# Reshaping a nanobody against a bacterial XRE-family regulator

The starting design was a nanobody (VHH) that set all three of its binding loops against a largely helical surface of the target, a bacterial transcriptional regulator of the XRE family.

Target sequence: MKKQVEMCLGDQIRSERYRKNLSQLSLSQQCGLHRSYIGLIERGEKNITVINCMKVANALGISLSELIARVESSLISRDCLAEVS

Starting nanobody: QVKLQESGGGLVQPGESLTLSCAVSVRLTRRTLLGWYRQAPGKQREMVASIAYDGYANYLDSVKGRFTVSRDNTKNTVKLQMNSLKPEDTAIYYCNAIIELGGGEYDYWGQGTQVTVSS

In silico complex, binder last:
């Protein structure tokens, strides 16, 4: 559960960053978080706080609720977990 | 080693079409952003198009409606359909992949293919 959520959140953040054609550095600058932290989040290696998740969502131009809805949908479909085989 | 190999460049007349193709030597995943960049003489390299695993694409404003990027995740290819070509599109076109490996995100580039649209 915990690791699957972290992986799917990381996948959704990466997908949205790619849709904006942003580097991890550019995203980190826009949300005021360190680039290495963005890397850890996207790889599913960090349990992000709600406040930091909101900063990332705002920098990506979406609401936190929309980001979380996409994460929940991705968990149900298991799309974000398909590459772990 | 990740390798990118472009093909499909050439000399064409204004208004004609070309399709660029790029073969990628590794499996395309959700952690792969593919794209096309170009560089004309004396200019900086610029992003032309990018495409994520789910097919979401970005385009340079000046090519929107004329160029279409696509990726085939099973054949490990990315393509750029270039319609209504103009002399301003003359450049070396580079295939690009941004790939997340466990220790970081890395850029990979092809050798480039020349596209020349006669003036």
């Amino acid at each position: 559960m915990k690791k699957q959520v972290e992986m799917c959140l990381g996948d959704q953040i990466r997908s949205e960053r790619y849709r904006k054609n942003l580097s991890q550095l550019s995203l980190s600058q826009q949300c005021g978080l360190h680039r290495s932290y963005i890397g850890l989040i996207e790889r599913g290696e960090k349990n992000i706080t709600v406040i930091n998740c909101m900063k990332v969502a705002n920098a990506l131009g979406i609401s936190l609720s929309e980001l979380i809805a996409r994460v929940e949908s991705s968990l149900i479909s298991r799309d974000c977990l398909a590459e772990v085989s | 080693q990740v390798k990118l190999q472009e093909s499909g460049g050439g000399l064409v007349q204004p208004g004609e079409s070309l399709t660029l193709s790029c073969a990628v030597s590794v499996r395309l995943t959700r952690r792969t952003l593919l794209g096309w960049y170009r560089q004309a003489p004396g200019k900086q390299r610029e992003m032309v198009a990018s495409i994520a695993y789910d097919g979401y694409a970005n385009y340079l404003d000046s090519v929107k409606g004329r160029f279409t990027v696509s990726r085939d995740n099973t054949k490990n290819t990315v393509k750029l359909q270039m319609n209504s070509l103009k002399p301003e599109d003359t450049a070396i076109y580079y295939c690009n992949a941004i790939i997340e490996l466990g220790g970081g995100e890395y850029d990979y580039w092809g050798q480039g293919t020349q596209v020349t649209v006669s003036s």

Residues are numbered sequentially along each chain, not by an antibody scheme. In the binder's CDR1, Arg30 formed a salt bridge with target Asp11, and Leu33 lay against target Tyr18. In CDR2, Asp54, Tyr56 and Asn58 gathered around target Arg19. In CDR3, Glu100 and Glu105 paired with target Arg43 and Arg17, respectively.

All structures and binding changes described here were predicted, not measured. Each variant was made from, and compared with, the best design so far, called the reference.

## Thr32Arg and Asn58Leu

Arginine in place of Thr32, with leucine in place of Asn58, was predicted to be strongly deleterious. The variant could not be placed reliably on the target. Asn58 had hydrogen-bonded to the backbone of target Tyr18 and Arg19, which a leucine side chain cannot do, though the bulky new arginine may also have contributed.

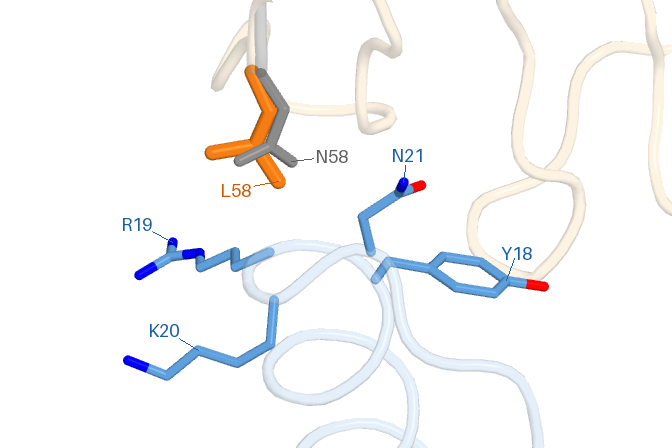
Leucine (orange) in place of Asn58 (gray), laid onto the reference pose, with target Tyr18, Arg19, Lys20 and Asn21 in blue. Throughout, dashed lines are the polar contacts of just the one model drawn; a bond that most other predictions lack is treated as absent in the text.

## Arg31Asn, Gly102Thr and Gly103Asn

With asparagine in place of Arg31, threonine in place of Gly102 and asparagine in place of Gly103, predicted binding was greatly reduced. No dependable complex emerged. Arg31 had rested against target Arg14 despite their like charges. Losing that packing, or the flexibility of two glycines near target Arg43, may have outweighed any relief from repulsion.

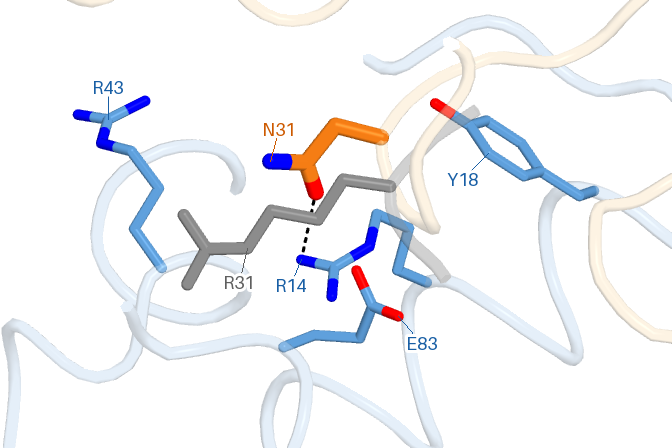
Asparagine in place of Arg31, with target Arg14, Tyr18, Arg43 and Glu83.

## Arg30Lys, Ala52Pro and Gly103Arg

Lysine in place of Arg30, proline in place of Ala52 and arginine in place of Gly103 together improved predicted binding, and this variant became the reference. Lys30 gave up the salt bridge to target Asp11 but hydrogen-bonded to the backbone of target Asp79. Pro52 set its nonpolar ring against target Tyr18, which alanine had only grazed. Arg103 lay along target Arg43, despite the shared charge, and made a backbone hydrogen bond to target Arg35. No substitution could be credited individually.

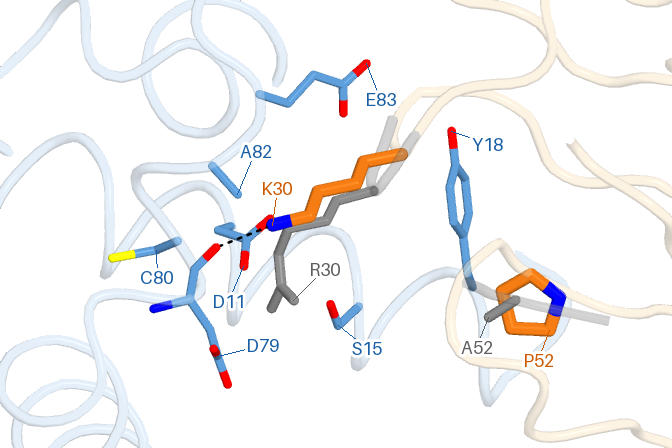
Lysine in place of Arg30 and proline in place of Ala52, with target residues including Asp11, Tyr18, Asp79 and Glu83.

## Ile98Leu and Gly102Arg

Leucine in place of Ile98, with arginine in place of Gly102, made the modelled interaction much weaker. The original residues had only brushed target Tyr18 and Arg43, respectively, and the variant's position was uncertain, so contacts explained little. Another positive charge near target Arg43 was one possible liability.

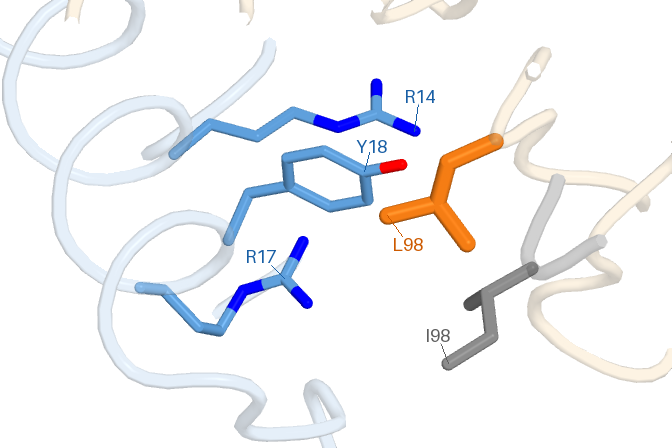
Leucine in place of Ile98, with target Arg14, Arg17 and Tyr18.

## Arg27Thr and Pro52Gly

For threonine in place of Arg27 and glycine in place of Pro52, the predicted effect was strongly negative. No trustworthy arrangement was found. Arg27 had scarcely reached target Ser85, whereas Pro52 had packed against target Tyr18, so trading its rigid ring for flexible glycine seemed the likelier cause.

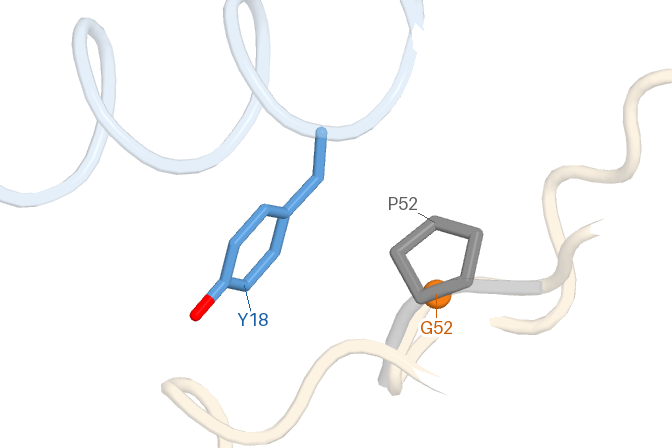
Glycine in place of Pro52, laid onto the reference pose, with target Tyr18.

## Glu100Ile

Isoleucine in place of Glu100 was enough to reduce predicted binding sharply. The glutamate had made a salt bridge with target Arg43 and a hydrogen bond to target Gln24. A hydrocarbon side chain can supply neither, which probably explained why the nanobody no longer had a well-defined position.

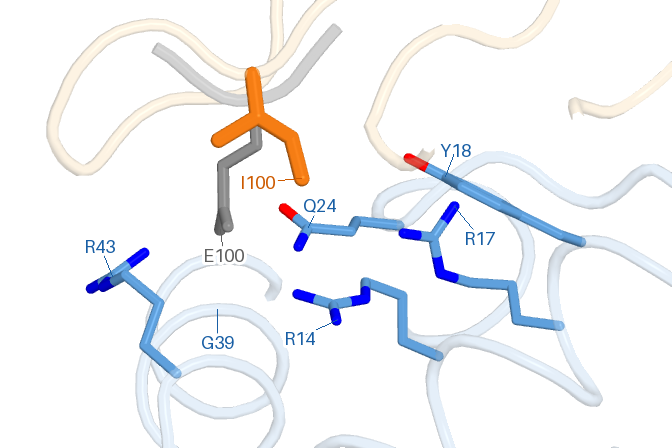
Isoleucine in place of Glu100, with target residues including Arg14, Gln24 and Arg43.

## Gly102Arg

Arginine in place of Gly102, now on its own, was predicted to be deleterious. Like glycine, it only skimmed target Arg43, while neighbouring binder Arg103 lost its contacts with target Arg35 and Arg43. Binder Glu100 gained a salt bridge to target Arg14, apparently too little to offset the disturbance of the loop.

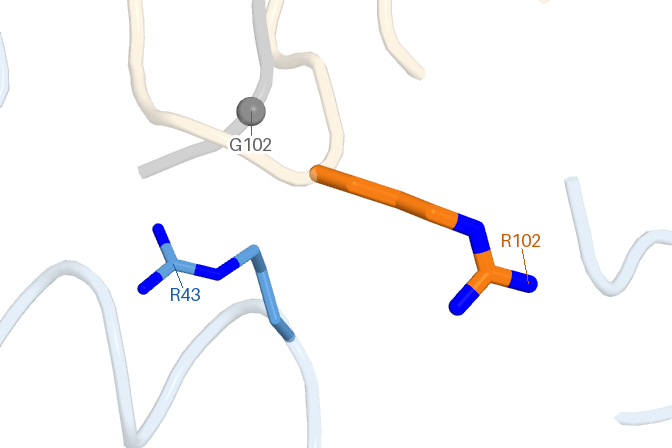
Arginine in place of Gly102, with target Arg43.

## Asp54Thr and Arg103Gln

With threonine in place of Asp54 and glutamine in place of Arg103, the modelled interaction got far weaker. The complex could not be modelled with confidence. Asp54 had no lasting target contact in the reference, so suspicion fell on losing Arg103's contacts with target Arg35 and Arg43, although the two effects were not separated.

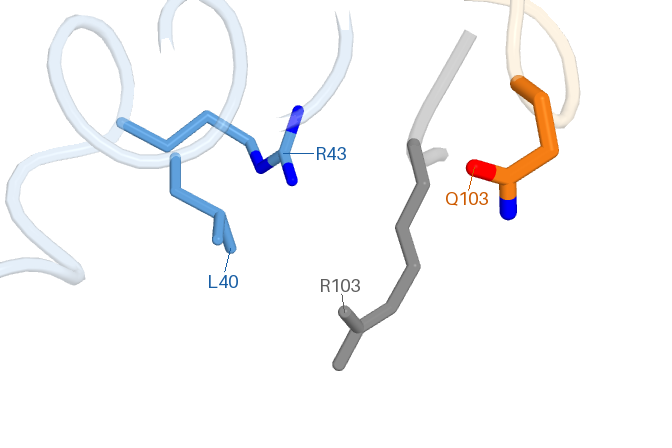
Glutamine in place of Arg103, with target Leu40 and Arg43.

## Ile98Leu and Tyr106Asp

Leucine in place of Ile98, with aspartate in place of Tyr106, was predicted to be beneficial, and both were carried forward. Leucine, which branches farther from the backbone than isoleucine, packed against target Ser23. Position 106 had no persistent contact before or after, though a negative charge may suit this arginine-rich surface. The gain came despite binder Arg103 losing its hydrogen bond to target Arg35. Leu98 had fared badly alongside Arg102, a reminder that a combined result does not judge each member.

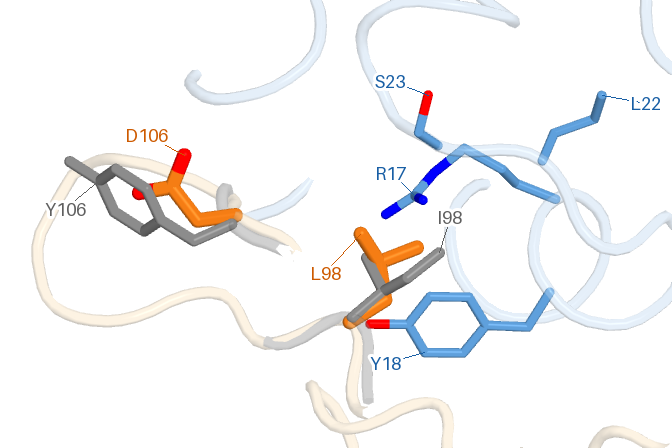
Leucine in place of Ile98 and aspartate in place of Tyr106, with target Arg17, Tyr18, Leu22 and Ser23.

## Gly104Ile

Isoleucine in place of Gly104 had a positive predicted effect and joined the reference. Neither residue held a steady contact with the target, so contacts did not explain the gain. A branched side chain might have restricted CDR3 to a useful shape.

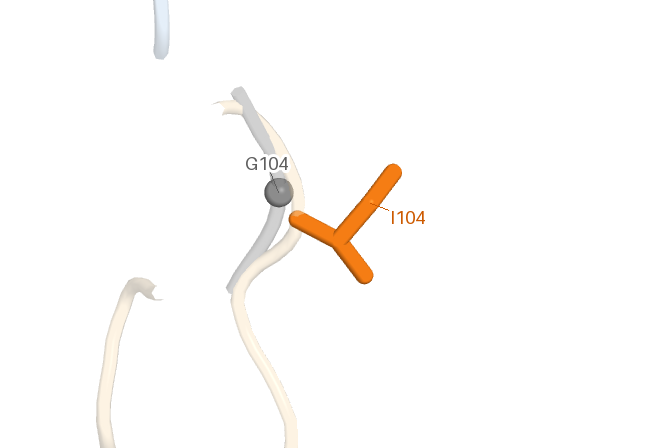
Isoleucine in place of Gly104, with no target residue near enough to draw.

## Leu33Ile and Leu98Ile

Isoleucine in place of both Leu33 and Leu98 greatly reduced predicted binding. The leucines had packed against target Tyr18 and Ser23, respectively, and without them no reliable placement was found. Since the two amino acids are isomers, shape appeared to matter beyond hydrophobicity at one or both sites.

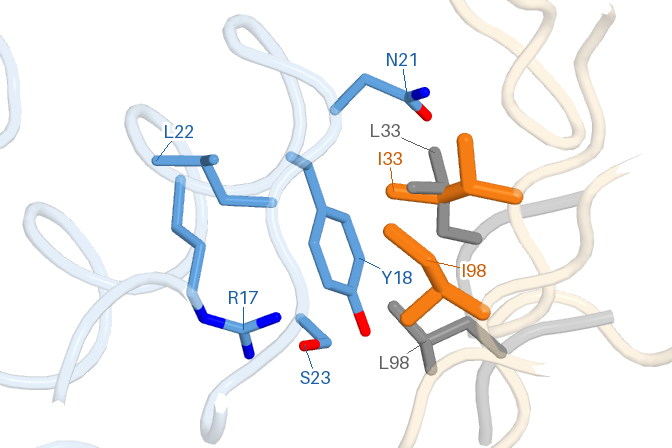
Isoleucine in place of Leu33 and Leu98, with target residues including Tyr18, Asn21 and Ser23.

## Leu33Ile, Asp54Asn and Arg103Tyr

Isoleucine in place of Leu33, asparagine in place of Asp54 and tyrosine in place of Arg103 were together predicted to be highly deleterious. The binding geometry was left unresolved. Leu33 and Arg103 had leaned on target Tyr18 and Arg43, while Asp54 had only grazed target Ser15. Ile33 had now appeared in two large losses, which was suggestive without isolating it.

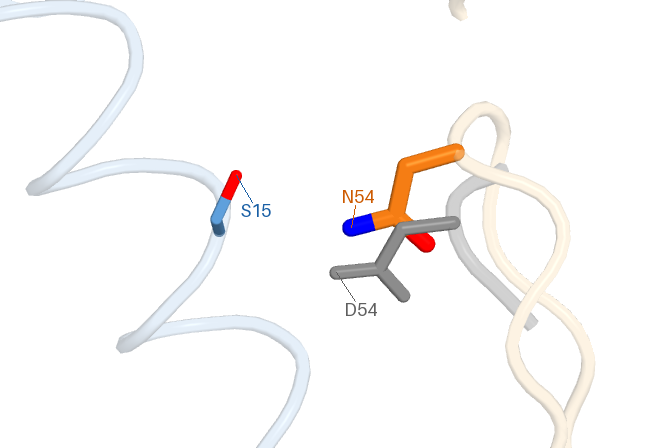
Asparagine in place of Asp54, with target Ser15.

## Ser50Asn

Asparagine in place of Ser50 left predicted binding essentially unchanged and was not kept. Both polar side chains hydrogen-bonded to target Asn21. Binder Pro52 lost its packing with target Tyr18, and binder Tyr56 and Asn58 each lost a contact with target Arg19, suggesting some slack in these CDR2 interactions.

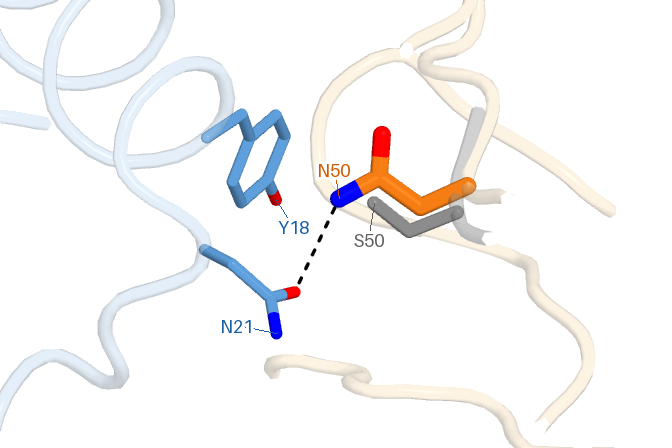
Asparagine in place of Ser50, with target Tyr18 and Asn21.

## Pro52Ala and Glu100Ala

Alanine in place of both Pro52 and Glu100 made the modelled interaction much weaker. Ala52 hardly reached target Tyr18, and Ala100 lost the hydrogen bond to target Gln24 and the salt bridge to target Arg43. Given the earlier isoleucine result, the missing carboxylate was probably a major part of the cost.

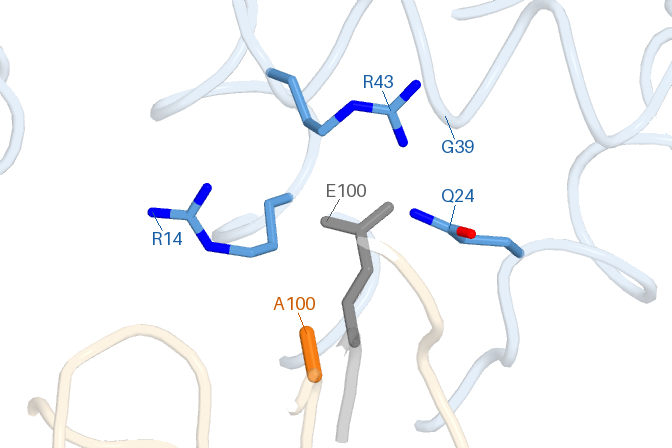
Alanine in place of Glu100, with target Arg14, Gln24, Gly39 and Arg43.

## Arg27Gln

Glutamine in place of Arg27 was predicted to be neutral, and the reference stood. Arginine had hydrogen-bonded to the backbone of target Ser85, while glutamine found no regular partner. Ser85 ends the target chain, and a bond to a potentially mobile terminus may be worth little.

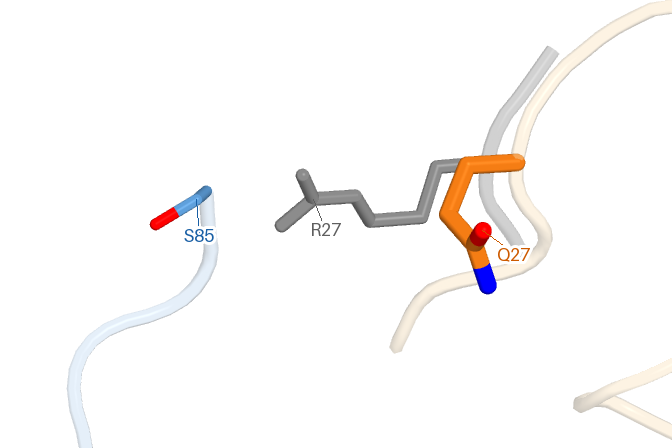
Glutamine in place of Arg27, with target Ser85.

## Asn58Asp, Gly102Pro and Glu105Asp

Aspartate in place of Asn58, proline in place of Gly102 and aspartate in place of Glu105 had a large negative predicted effect. No convincing complex was obtained, and each substitution offered a possible reason. Aspartate lacks the amide donor that Asn58 may have offered the backbone of target Arg19. Proline constrains a loop. Shortening Glu105 could have broken its salt bridge with target Arg17 and its hydrogen bond to the backbone of target Gln24.

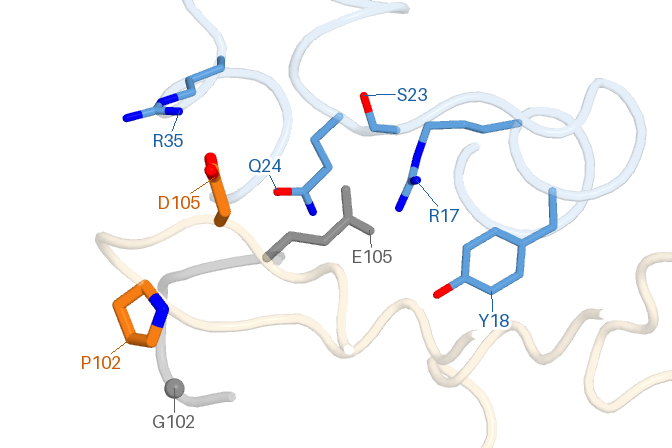
Aspartate in place of Glu105 and proline in place of Gly102, laid onto the reference pose, with target residues including Arg17, Gln24 and Arg35.

## Thr32Arg, Tyr56Trp and Arg103Gln

With arginine in place of Thr32, tryptophan in place of Tyr56 and glutamine in place of Arg103, predicted binding fell steeply. Position 32 still only brushed target Tyr18, and Gln103 kept the packing against target Arg43. The visible loss was at position 56, where the larger ring no longer lay against target Arg19, though that need not have been the whole cause.

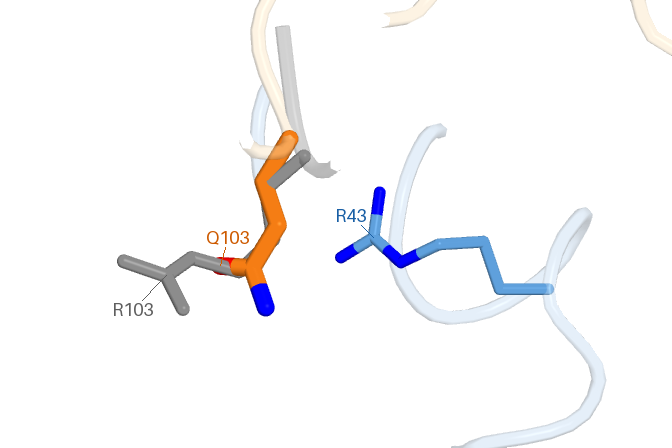
Glutamine in place of Arg103, with target Arg43.

## Leu33Met and Arg103Leu

Methionine in place of Leu33, with leucine in place of Arg103, weakened the modelled interaction. Met33 stayed against target Tyr18 and also reached target Asn21. Leu103 largely let go of target Arg43, which binder Arg31 now touched, and binder Asn58 lost its hydrogen bond to target Arg19. The new packing apparently did not repay these losses.

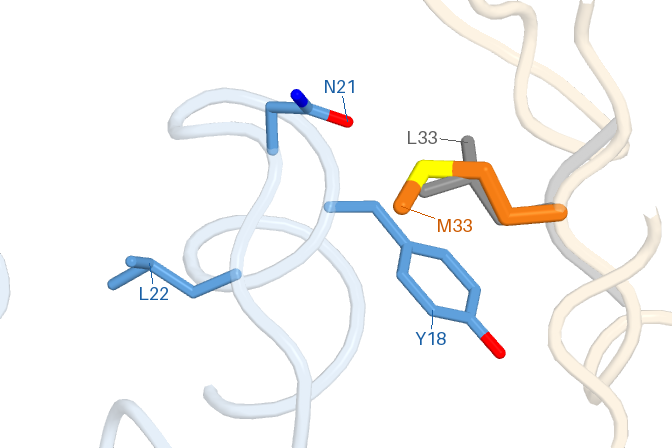
Methionine in place of Leu33, with target Tyr18, Asn21 and Leu22.

## Leu98Thr

Threonine in place of Leu98 was predicted to be strongly deleterious. The smaller, polar residue lost the packing against target Ser23, and binder Ser50 lost its hydrogen bond to target Asn21. Binder Glu100 and Glu105 both gained salt bridges to target Arg14, so leucine's fit seemed to matter more than extra charge pairs.

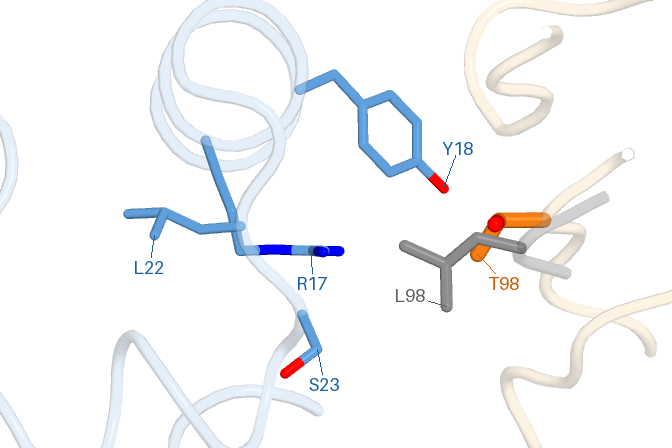
Threonine in place of Leu98, with target Arg17, Tyr18, Leu22 and Ser23.

## The final design

The best design carried lysine in place of Arg30, proline in place of Ala52, leucine in place of Ile98, arginine in place of Gly103, isoleucine in place of Gly104 and aspartate in place of Tyr106. Its predicted binding was greatly improved over the start, and its interface was modelled with confidence.

Final nanobody: QVKLQESGGGLVQPGESLTLSCAVSVRLTKRTLLGWYRQAPGKQREMVASIPYDGYANYLDSVKGRFTVSRDNTKNTVKLQMNSLKPEDTAIYYCNALIELGRIEDDYWGQGTQVTVSS

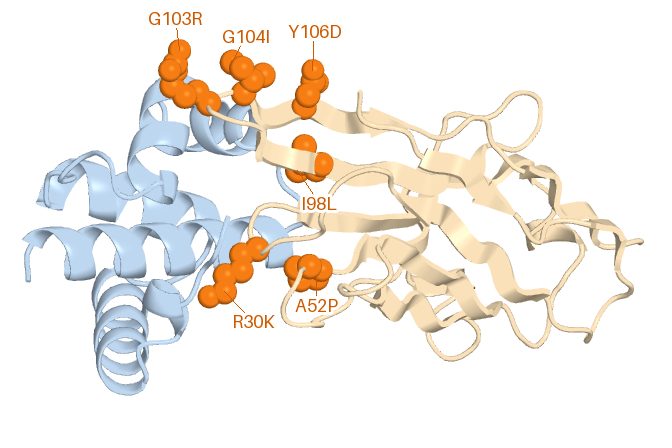
The final complex, with the target pale blue, the binder pale orange and side chains that differ from the start as orange spheres.

## What this target wants from a binder

The predictions favored acidic side chains facing the target's arginines: binder Glu100 against target Arg43 and Gln24, and binder Glu105 against target Arg17. They also favored well-shaped nonpolar residues, with binder Leu98 on target Ser23 and binder Leu33 and Pro52 on target Tyr18. Single substitutions supported Glu100 and Leu98, whereas the others were tested only in combinations.

Around this core, the favored designs kept binder Tyr56 and Asn58 at target Arg19, and the long side chain of binder Arg103 along target Arg43. Isoleucine was preferred to glycine at binder position 104, while position 50 accepted serine or asparagine, and position 27 arginine or glutamine.

The predictions argued against removing the binder's carboxylate at 100, putting threonine at 98 or putting arginine at 102. Less directly, they also disfavored isoleucine at 33, a smaller residue at 52, tryptophan at 56 and loss of the amide at 58.